# Mutating a minibinder against a bacterial four-helix bundle

The target is a four-helix bundle protein from bacteria. The site is largely helical and rich in lysine and arginine, with hydrophobic and aromatic side chains among them.

Target sequence: MSRDYKKLKVWEVSHNLVIKVYKVTKKFPQSEWLGLISQMRRSAVSIPANIVEGAGRKSQKEYLHFLQTALSSANELDYYIYLVKELEFIQNETYEELKKDTQQIIKMLQGLIYRINKDLIADG

The starting binder, 67 residues in three helices: EELSEDLEDYLDGFVDYFIFHDDDEEEMRSFFEEYAKENGLEDLKEVFYSKAIDEFKERQAERKAAQ

Backbone model:
Amino acid sequence: MSRDYKKLKVWEVSHNLVIKVYKVTKKFPQSEWLGLISQMRRSAVSIPANIVEGAGRKSQKEYLHFLQTALSSANELDYYIYLVKELEFIQNETYEELKKDTQQIIKMLQGLIYRINKDLIADG
Amino acid sequence: EELSEDLEDYLDGFVDYFIFHDDDEEEMRSFFEEYAKENGLEDLKEVFYSKAIDEFKERQAERKAAQ
Repeated sequence: MSRDYKKLKVWEVSHNLVIKVYKVTKKFPQSEWLGLISQMRRSAVSIPANIVEGAGRKSQKEYLHFLQTALSSANELDYYIYLVKELEFIQNETYEELKKDTQQIIKMLQGLIYRINKDLIADG
Repeated sequence: EELSEDLEDYLDGFVDYFIFHDDDEEEMRSFFEEYAKENGLEDLKEVFYSKAIDEFKERQAERKAAQ
């Protein structure tokens, strides 16, 4: 079985979100580079990075673990997107776009995780 | 009957699974029937399944065209 992460829509959407986060955070005050900007970028990159790592695993349990880590990172990013909107670093239009993308990823990951869990229960 | 945006996103995750694992249509239908029952979505199961199959076939066709 070939496990090509590029077949996954959740990877494609999360990859595109990383690019958006980098473009948006370029406009943030440079005083935030070692704090908020760094944390936002790390949480964003962690999403597709963990999807890629999980896709390379032979074990469904390991695959699930990496997807759960990606989900956790997506939830963290969702908070940062809300925070930077509240701090007025981004306008509402940008907030709504980033939030929609992040929420889409969260739901896609939840669906994928749910389905994999059914495999593990059935094999148990 | 229409699926909420949240349910459509969740469904996209299911389709990712089926694409990645090359599941057949029978396996997909069995999963969606069980999912609908377990989550109180019996009224939506045919809409849910129909949208999932359409998305699966559409993504398979797109991947073939890109090769």

All structures and outcomes here are computer predictions, with no laboratory measurement behind them. Each variant is made from, and compared with, the working design, meaning the best so far.

## F20Q

F20, in binder helix 1, rests against target R3, D4, L8, A55 and Y63. With glutamine there, computed binding goes up. Q20 still touches R3, L8 and Y63 and adds a hydrogen bond to Y63, suggesting that this partly polar patch rewards a polar partner. F20Q enters the working design.

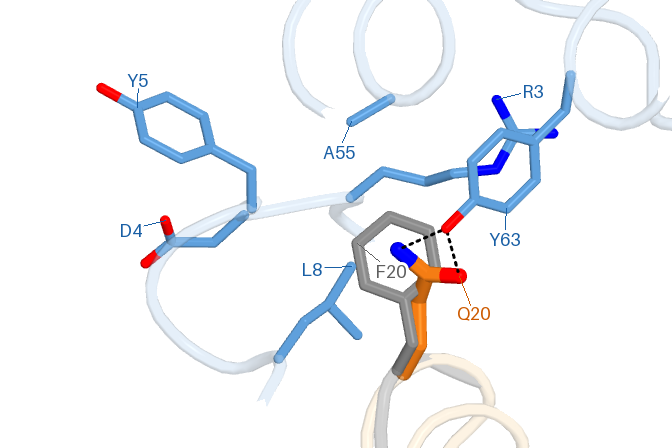
F20Q, with the old side chain gray, the new one orange, and target residues, including R3, L8 and Y63, blue. The close-ups each come from a single predicted structure, whose polar contacts are dashed; the text follows the consensus of the predictions, so the two can differ.

## E8K

E8, also in binder helix 1, has no lasting contact with the target. Reversing its charge leaves predicted affinity about level. The lysine finds no partner either, which probably explains the indifference, and E8 stays.

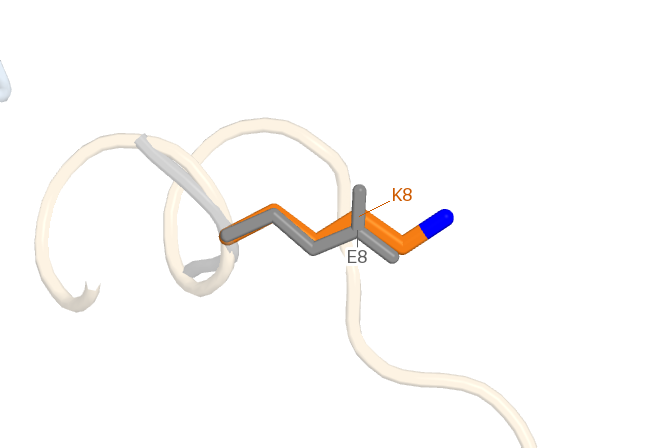
E8K, with no target residue near enough to draw.

## R59Q

From helix 3, binder R59 leans on target K9. The glutamine variant underperforms in silico and is set aside. Q59 only grazes target K7 and K9, so in this setting the shorter side chain seems to give up packing without replacing it.

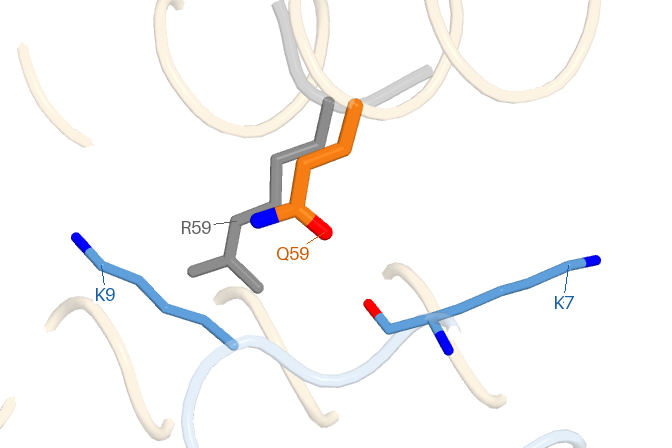
R59Q beside target K7 and K9.

## D16Y, F31Q and Y35G

In binder helix 1, D16 touches target L8 and K9 and hydrogen-bonds to the backbone of K9 and V10. In helix 2, F31 meets target Y114 and R115, and Y35 meets Y114. Mutating all three sends computed binding sharply down, and the variant is dropped. No reliable bound arrangement emerges. Lost hydrogen bonds, lost aromatic packing or a helix loosened by glycine could each contribute.

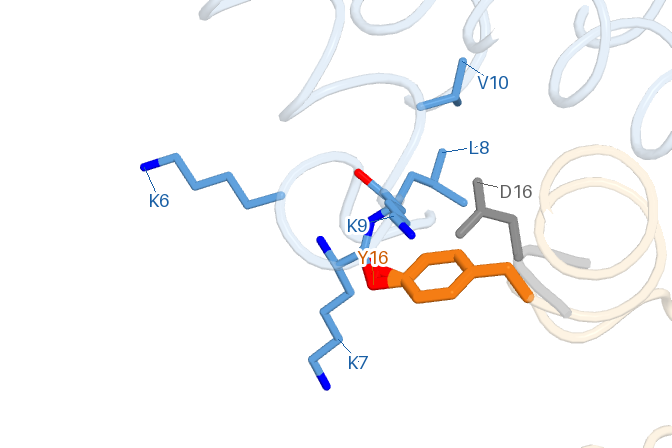
D16Y beside target residues K6 through V10.

## F31Y

This mutation adds a hydroxyl to the binder ring lying against target Y114 and R115. Predicted affinity falls, so F31 stays. Y31 keeps both contacts and also reaches target K118, so the contacts do not explain the decline.

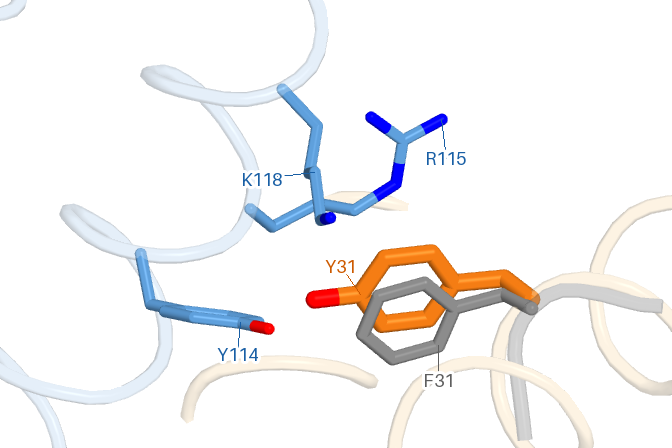
F31Y with target Y114, R115 and K118.

## F31M

Here flexible methionine replaces the same ring beside target Y114 and R115. The modelled interface deteriorates badly, and the mutation is rejected. M31 touches R115 but loses Y114, suggesting that this spot needs a flat aromatic face as well as hydrophobicity.

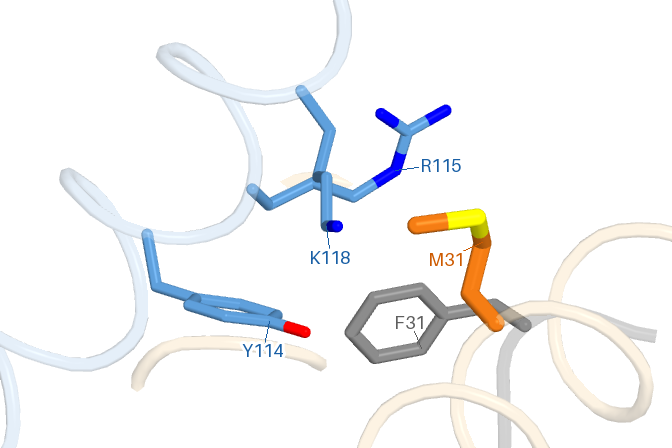
F31M with target Y114, R115 and K118.

## Y17K

Binder Y17, in helix 1, nestles among target L112, R115, I116 and D119 and hydrogen-bonds to D119. With lysine, predicted affinity falls steeply, and the binder cannot be placed reliably. Lysine could in principle pair with D119, but probably cannot replace the ring against L112 and I116. Y17 is retained.

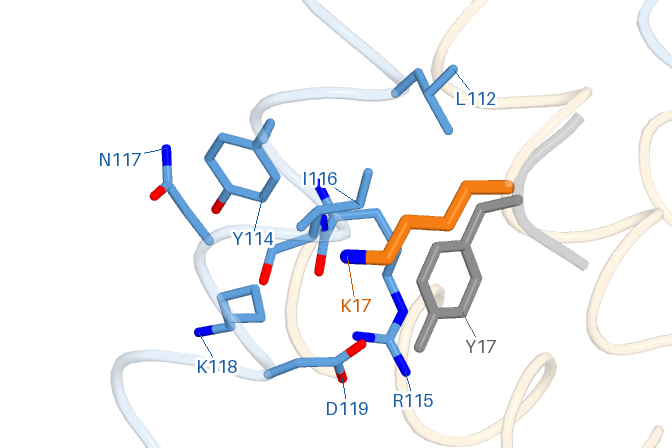
Y17K laid onto the earlier design's pose, near target L112, R115, I116 and D119.

## Y10Q, D16N and Q20N

Along binder helix 1, Y10 touches target K107 and Q110, D16 holds the backbone of target K9 and V10, and Q20 bonds to target Y63. This variant underperforms by a wide margin in silico and is discarded. Its placement is uncertain, and the cause cannot be isolated. Even modest substitutions alter the chemistry: D16N removes a charge, and Q20N shortens an amide's reach.

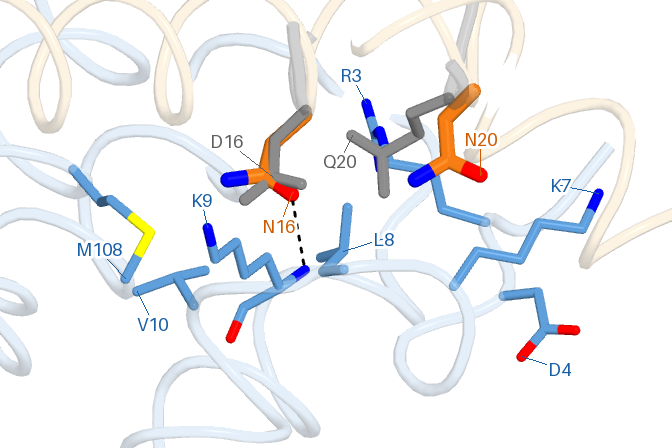
D16N and Q20N near target R3, L8, K9 and V10.

## Y10D and F14L

Binder Y10 lies against target K107 and Q110, while F14, one turn along, covers target G111 and Y114. Computed binding goes far down when both are replaced, leaving no trustworthy pose. Glycine leaves a hollow that a ring can fill, so leucine may fit poorly over G111, though Y10D could also be responsible. Neither mutation is kept.

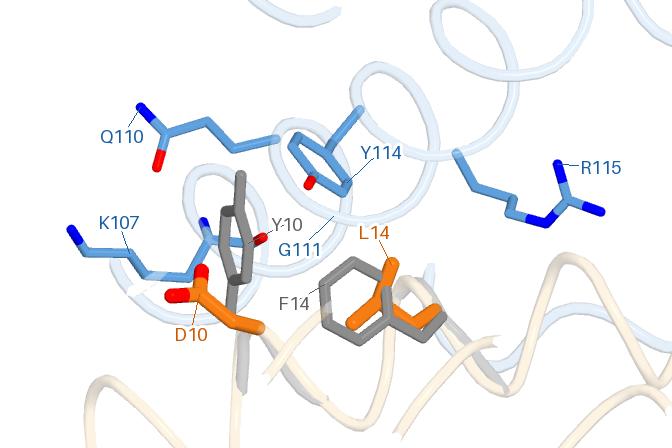
F14L and Y10D near target K107, Q110, G111 and Y114.

## D9E, F14Y and E55V

In binder helix 1, D9 contacts target Q104 and K107, and F14 contacts G111 and Y114. Binder E55, in helix 3, just brushes target K9. The modelled interface deteriorates severely, and the working design stands. Without a dependable pose, crowding from the added hydroxyl near G111 is only one possible cause.

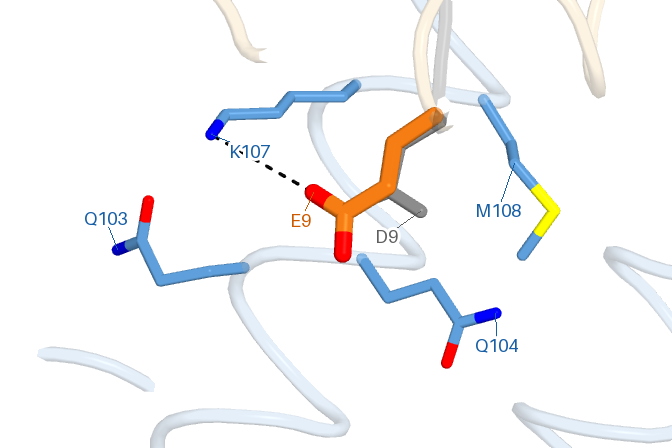
D9E with target Q103, Q104, K107 and M108.

## E34D

E34, in binder helix 2, forms a salt bridge with target K118. Shortening it leaves computed binding essentially unchanged. D34 has no lasting target contact, so the bridge appears dispensable, perhaps because binder E38 also pairs with K118. The working design keeps E34.

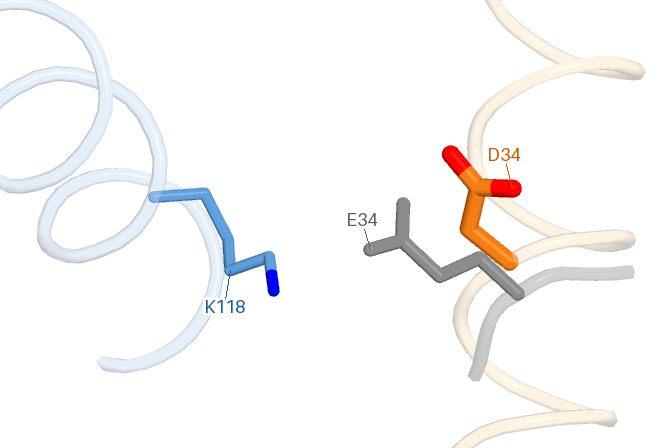
E34D and target K118.

## Y10T, F14R and Q20A

Binder Y10 meets target K107 and Q110, F14 meets G111 and Y114, and Q20 meets R3, L8 and Y63. Predicted affinity plunges, and the variant is abandoned. No clear binding mode appears. Alanine cannot make the Y63 hydrogen bond, and arginine brings positive charge to a basic surface, but the three effects cannot be separated.

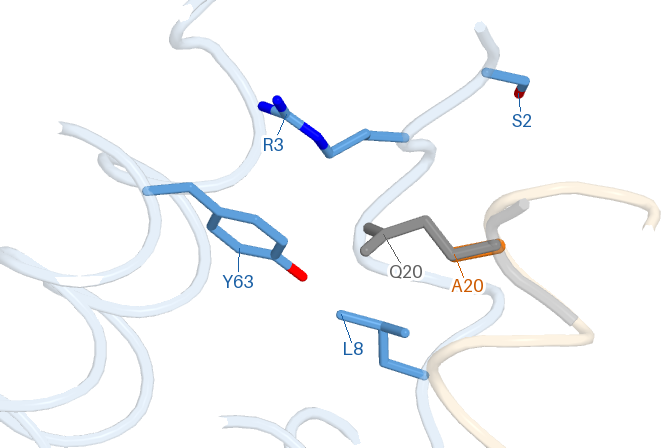
Q20A with target S2, R3, L8 and Y63.

## Y10I and R63L

Binder Y10 rests on target K107 and Q110, and R63, in helix 3, lies against the similarly charged target K7. The pair outperforms the working design in silico and is carried forward. I10 keeps the K107 contact, and L63 still touches K7. Relief of charge repulsion is a plausible reason, although neither mutation is tested alone.

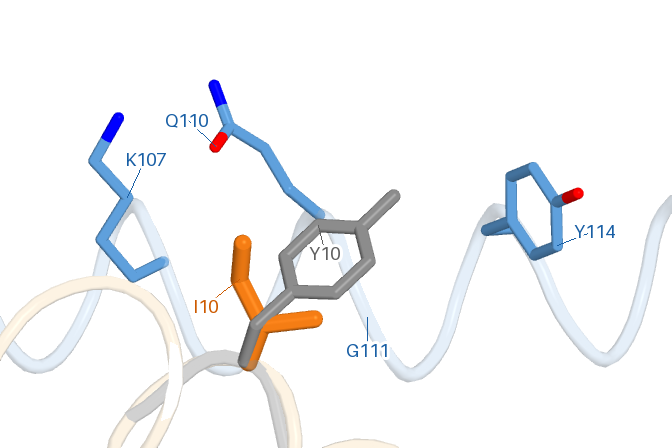
Y10I with target K107, Q110, G111 and Y114.

## D12L, R59Q and E62K

Binder D12, in helix 1, touches target M108 and forms a salt bridge with K9. In helix 3, R59 also touches target K9, while E62 has no regular partner. The modelled interface improves, and all three mutations join the working design.

L12 lies against K9 and M108, Q59 hydrogen-bonds to the backbone of target K7, and K62 forms a salt bridge with target E12. Binder D9 also gains a hydrogen bond to target Q104. Leucine plausibly suits the nonpolar methionine, but the gain belongs to the set. R59Q, unfavorable alone, may behave differently among new neighbors or simply be outweighed.

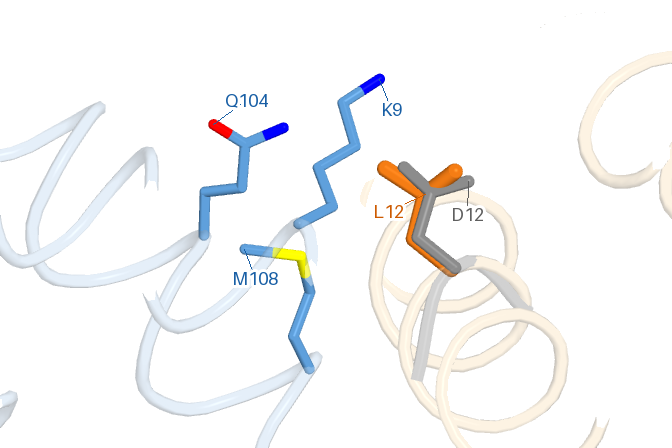
D12L with target K9, Q104 and M108.

## D16R

Binder D16 sits against target L8 and K9, bonded to the backbone of K9 and V10. Arginine drives computed binding far down, with no credible placement, so D16 stays. A carboxylate accepts hydrogen bonds from backbone NH groups. Arginine's side chain cannot, and nearby target lysines probably repel it.

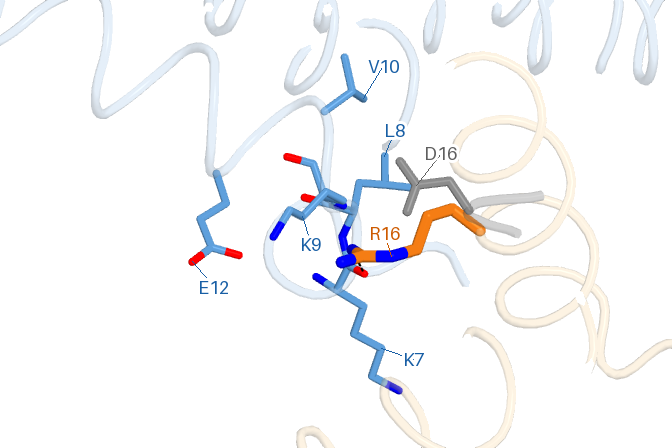
D16R near target K7, L8, K9 and V10.

## D16L and Y35V

These mutations replace binder D16, on the backbone of target K9 and V10, and binder Y35, on target Y114. The variant greatly underperforms in silico and is not kept. Its pose is unresolved. Leucine's inability to make the backbone bonds is a likely factor, though losing the Y35 ring may also matter.

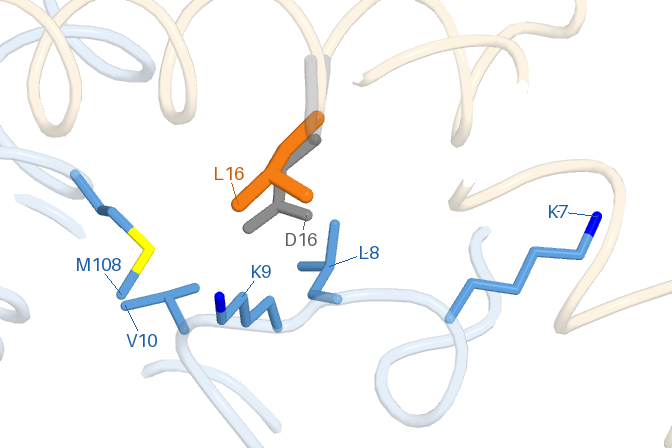
D16L near target L8, K9, V10 and M108.

## D6E

Early in helix 1, binder D6 touches target K107. Predicted affinity holds roughly steady with glutamate. E6 makes the same contact, so either acid seems adequate, and binder D9 loses its hydrogen bond to target Q104 at little apparent cost. D6 remains.

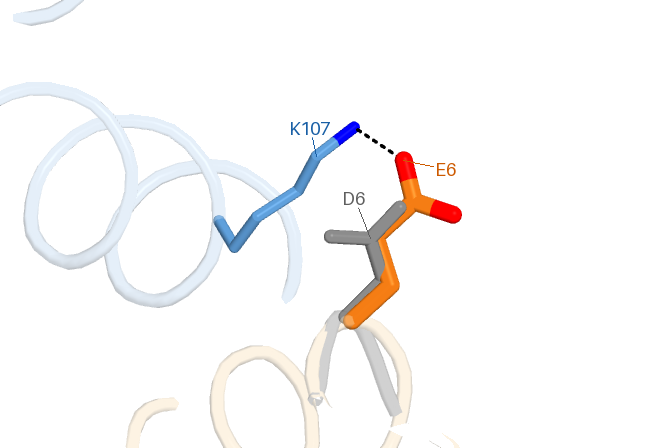
D6E beside target K107.

## L7Q

Binder L7, in helix 1, makes no persistent target contact. With glutamine, predicted affinity rises, and the mutation is adopted. Q7 does not engage the target either, but hydrogen bonds appear from binder Y17 to target R115 and from binder N39 to target Y114. The effect may be indirect, through a small shift in the binder's helices.

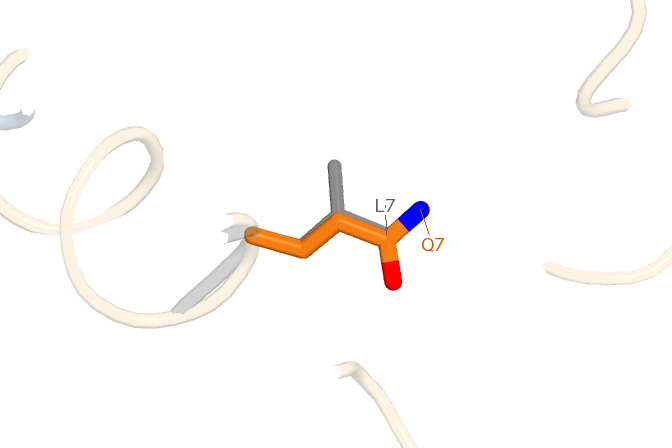
L7Q, with no target residue close enough to show.

## What the target wants from a binder

The best design carries L7Q, Y10I, D12L, F20Q, R59Q, E62K and R63L. It far outperforms the start in silico, and its interface is predicted with confidence.

Final sequence: EELSEDQEDILLGFVDYFIQHDDDEEEMRSFFEEYAKENGLEDLKEVFYSKAIDEFKEQQAKLKAAQ

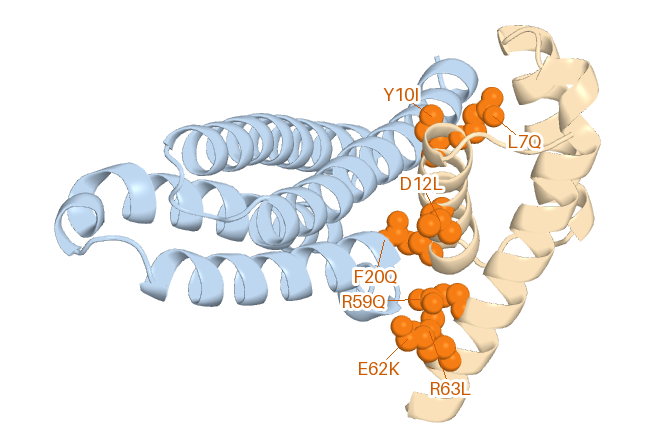
The final complex, with the target pale blue, the binder pale orange and side chains that differ from the start as orange spheres.

The predictions favor an aromatic core on the binder: Y17 against target L112, R115, I116 and D119, and F31 against target Y114 and R115. They also favor a small acid, D16, at the backbone of target K9 and V10. Binder F14 and Y35 look worth keeping, though they are changed only in combinations.

Around this core, the predictions prefer binder Q20, bonded to target Y63, and Q7, away from the interface. As groups, they favor binder I10 with L63, on target K107 and K7, and binder L12, Q59 and K62, facing target M108, the K7 backbone and E12.

The changes they disfavor include positive charge at binder positions 16 and 17, tyrosine or methionine at 31, and every tested combination that removes D16 or F14.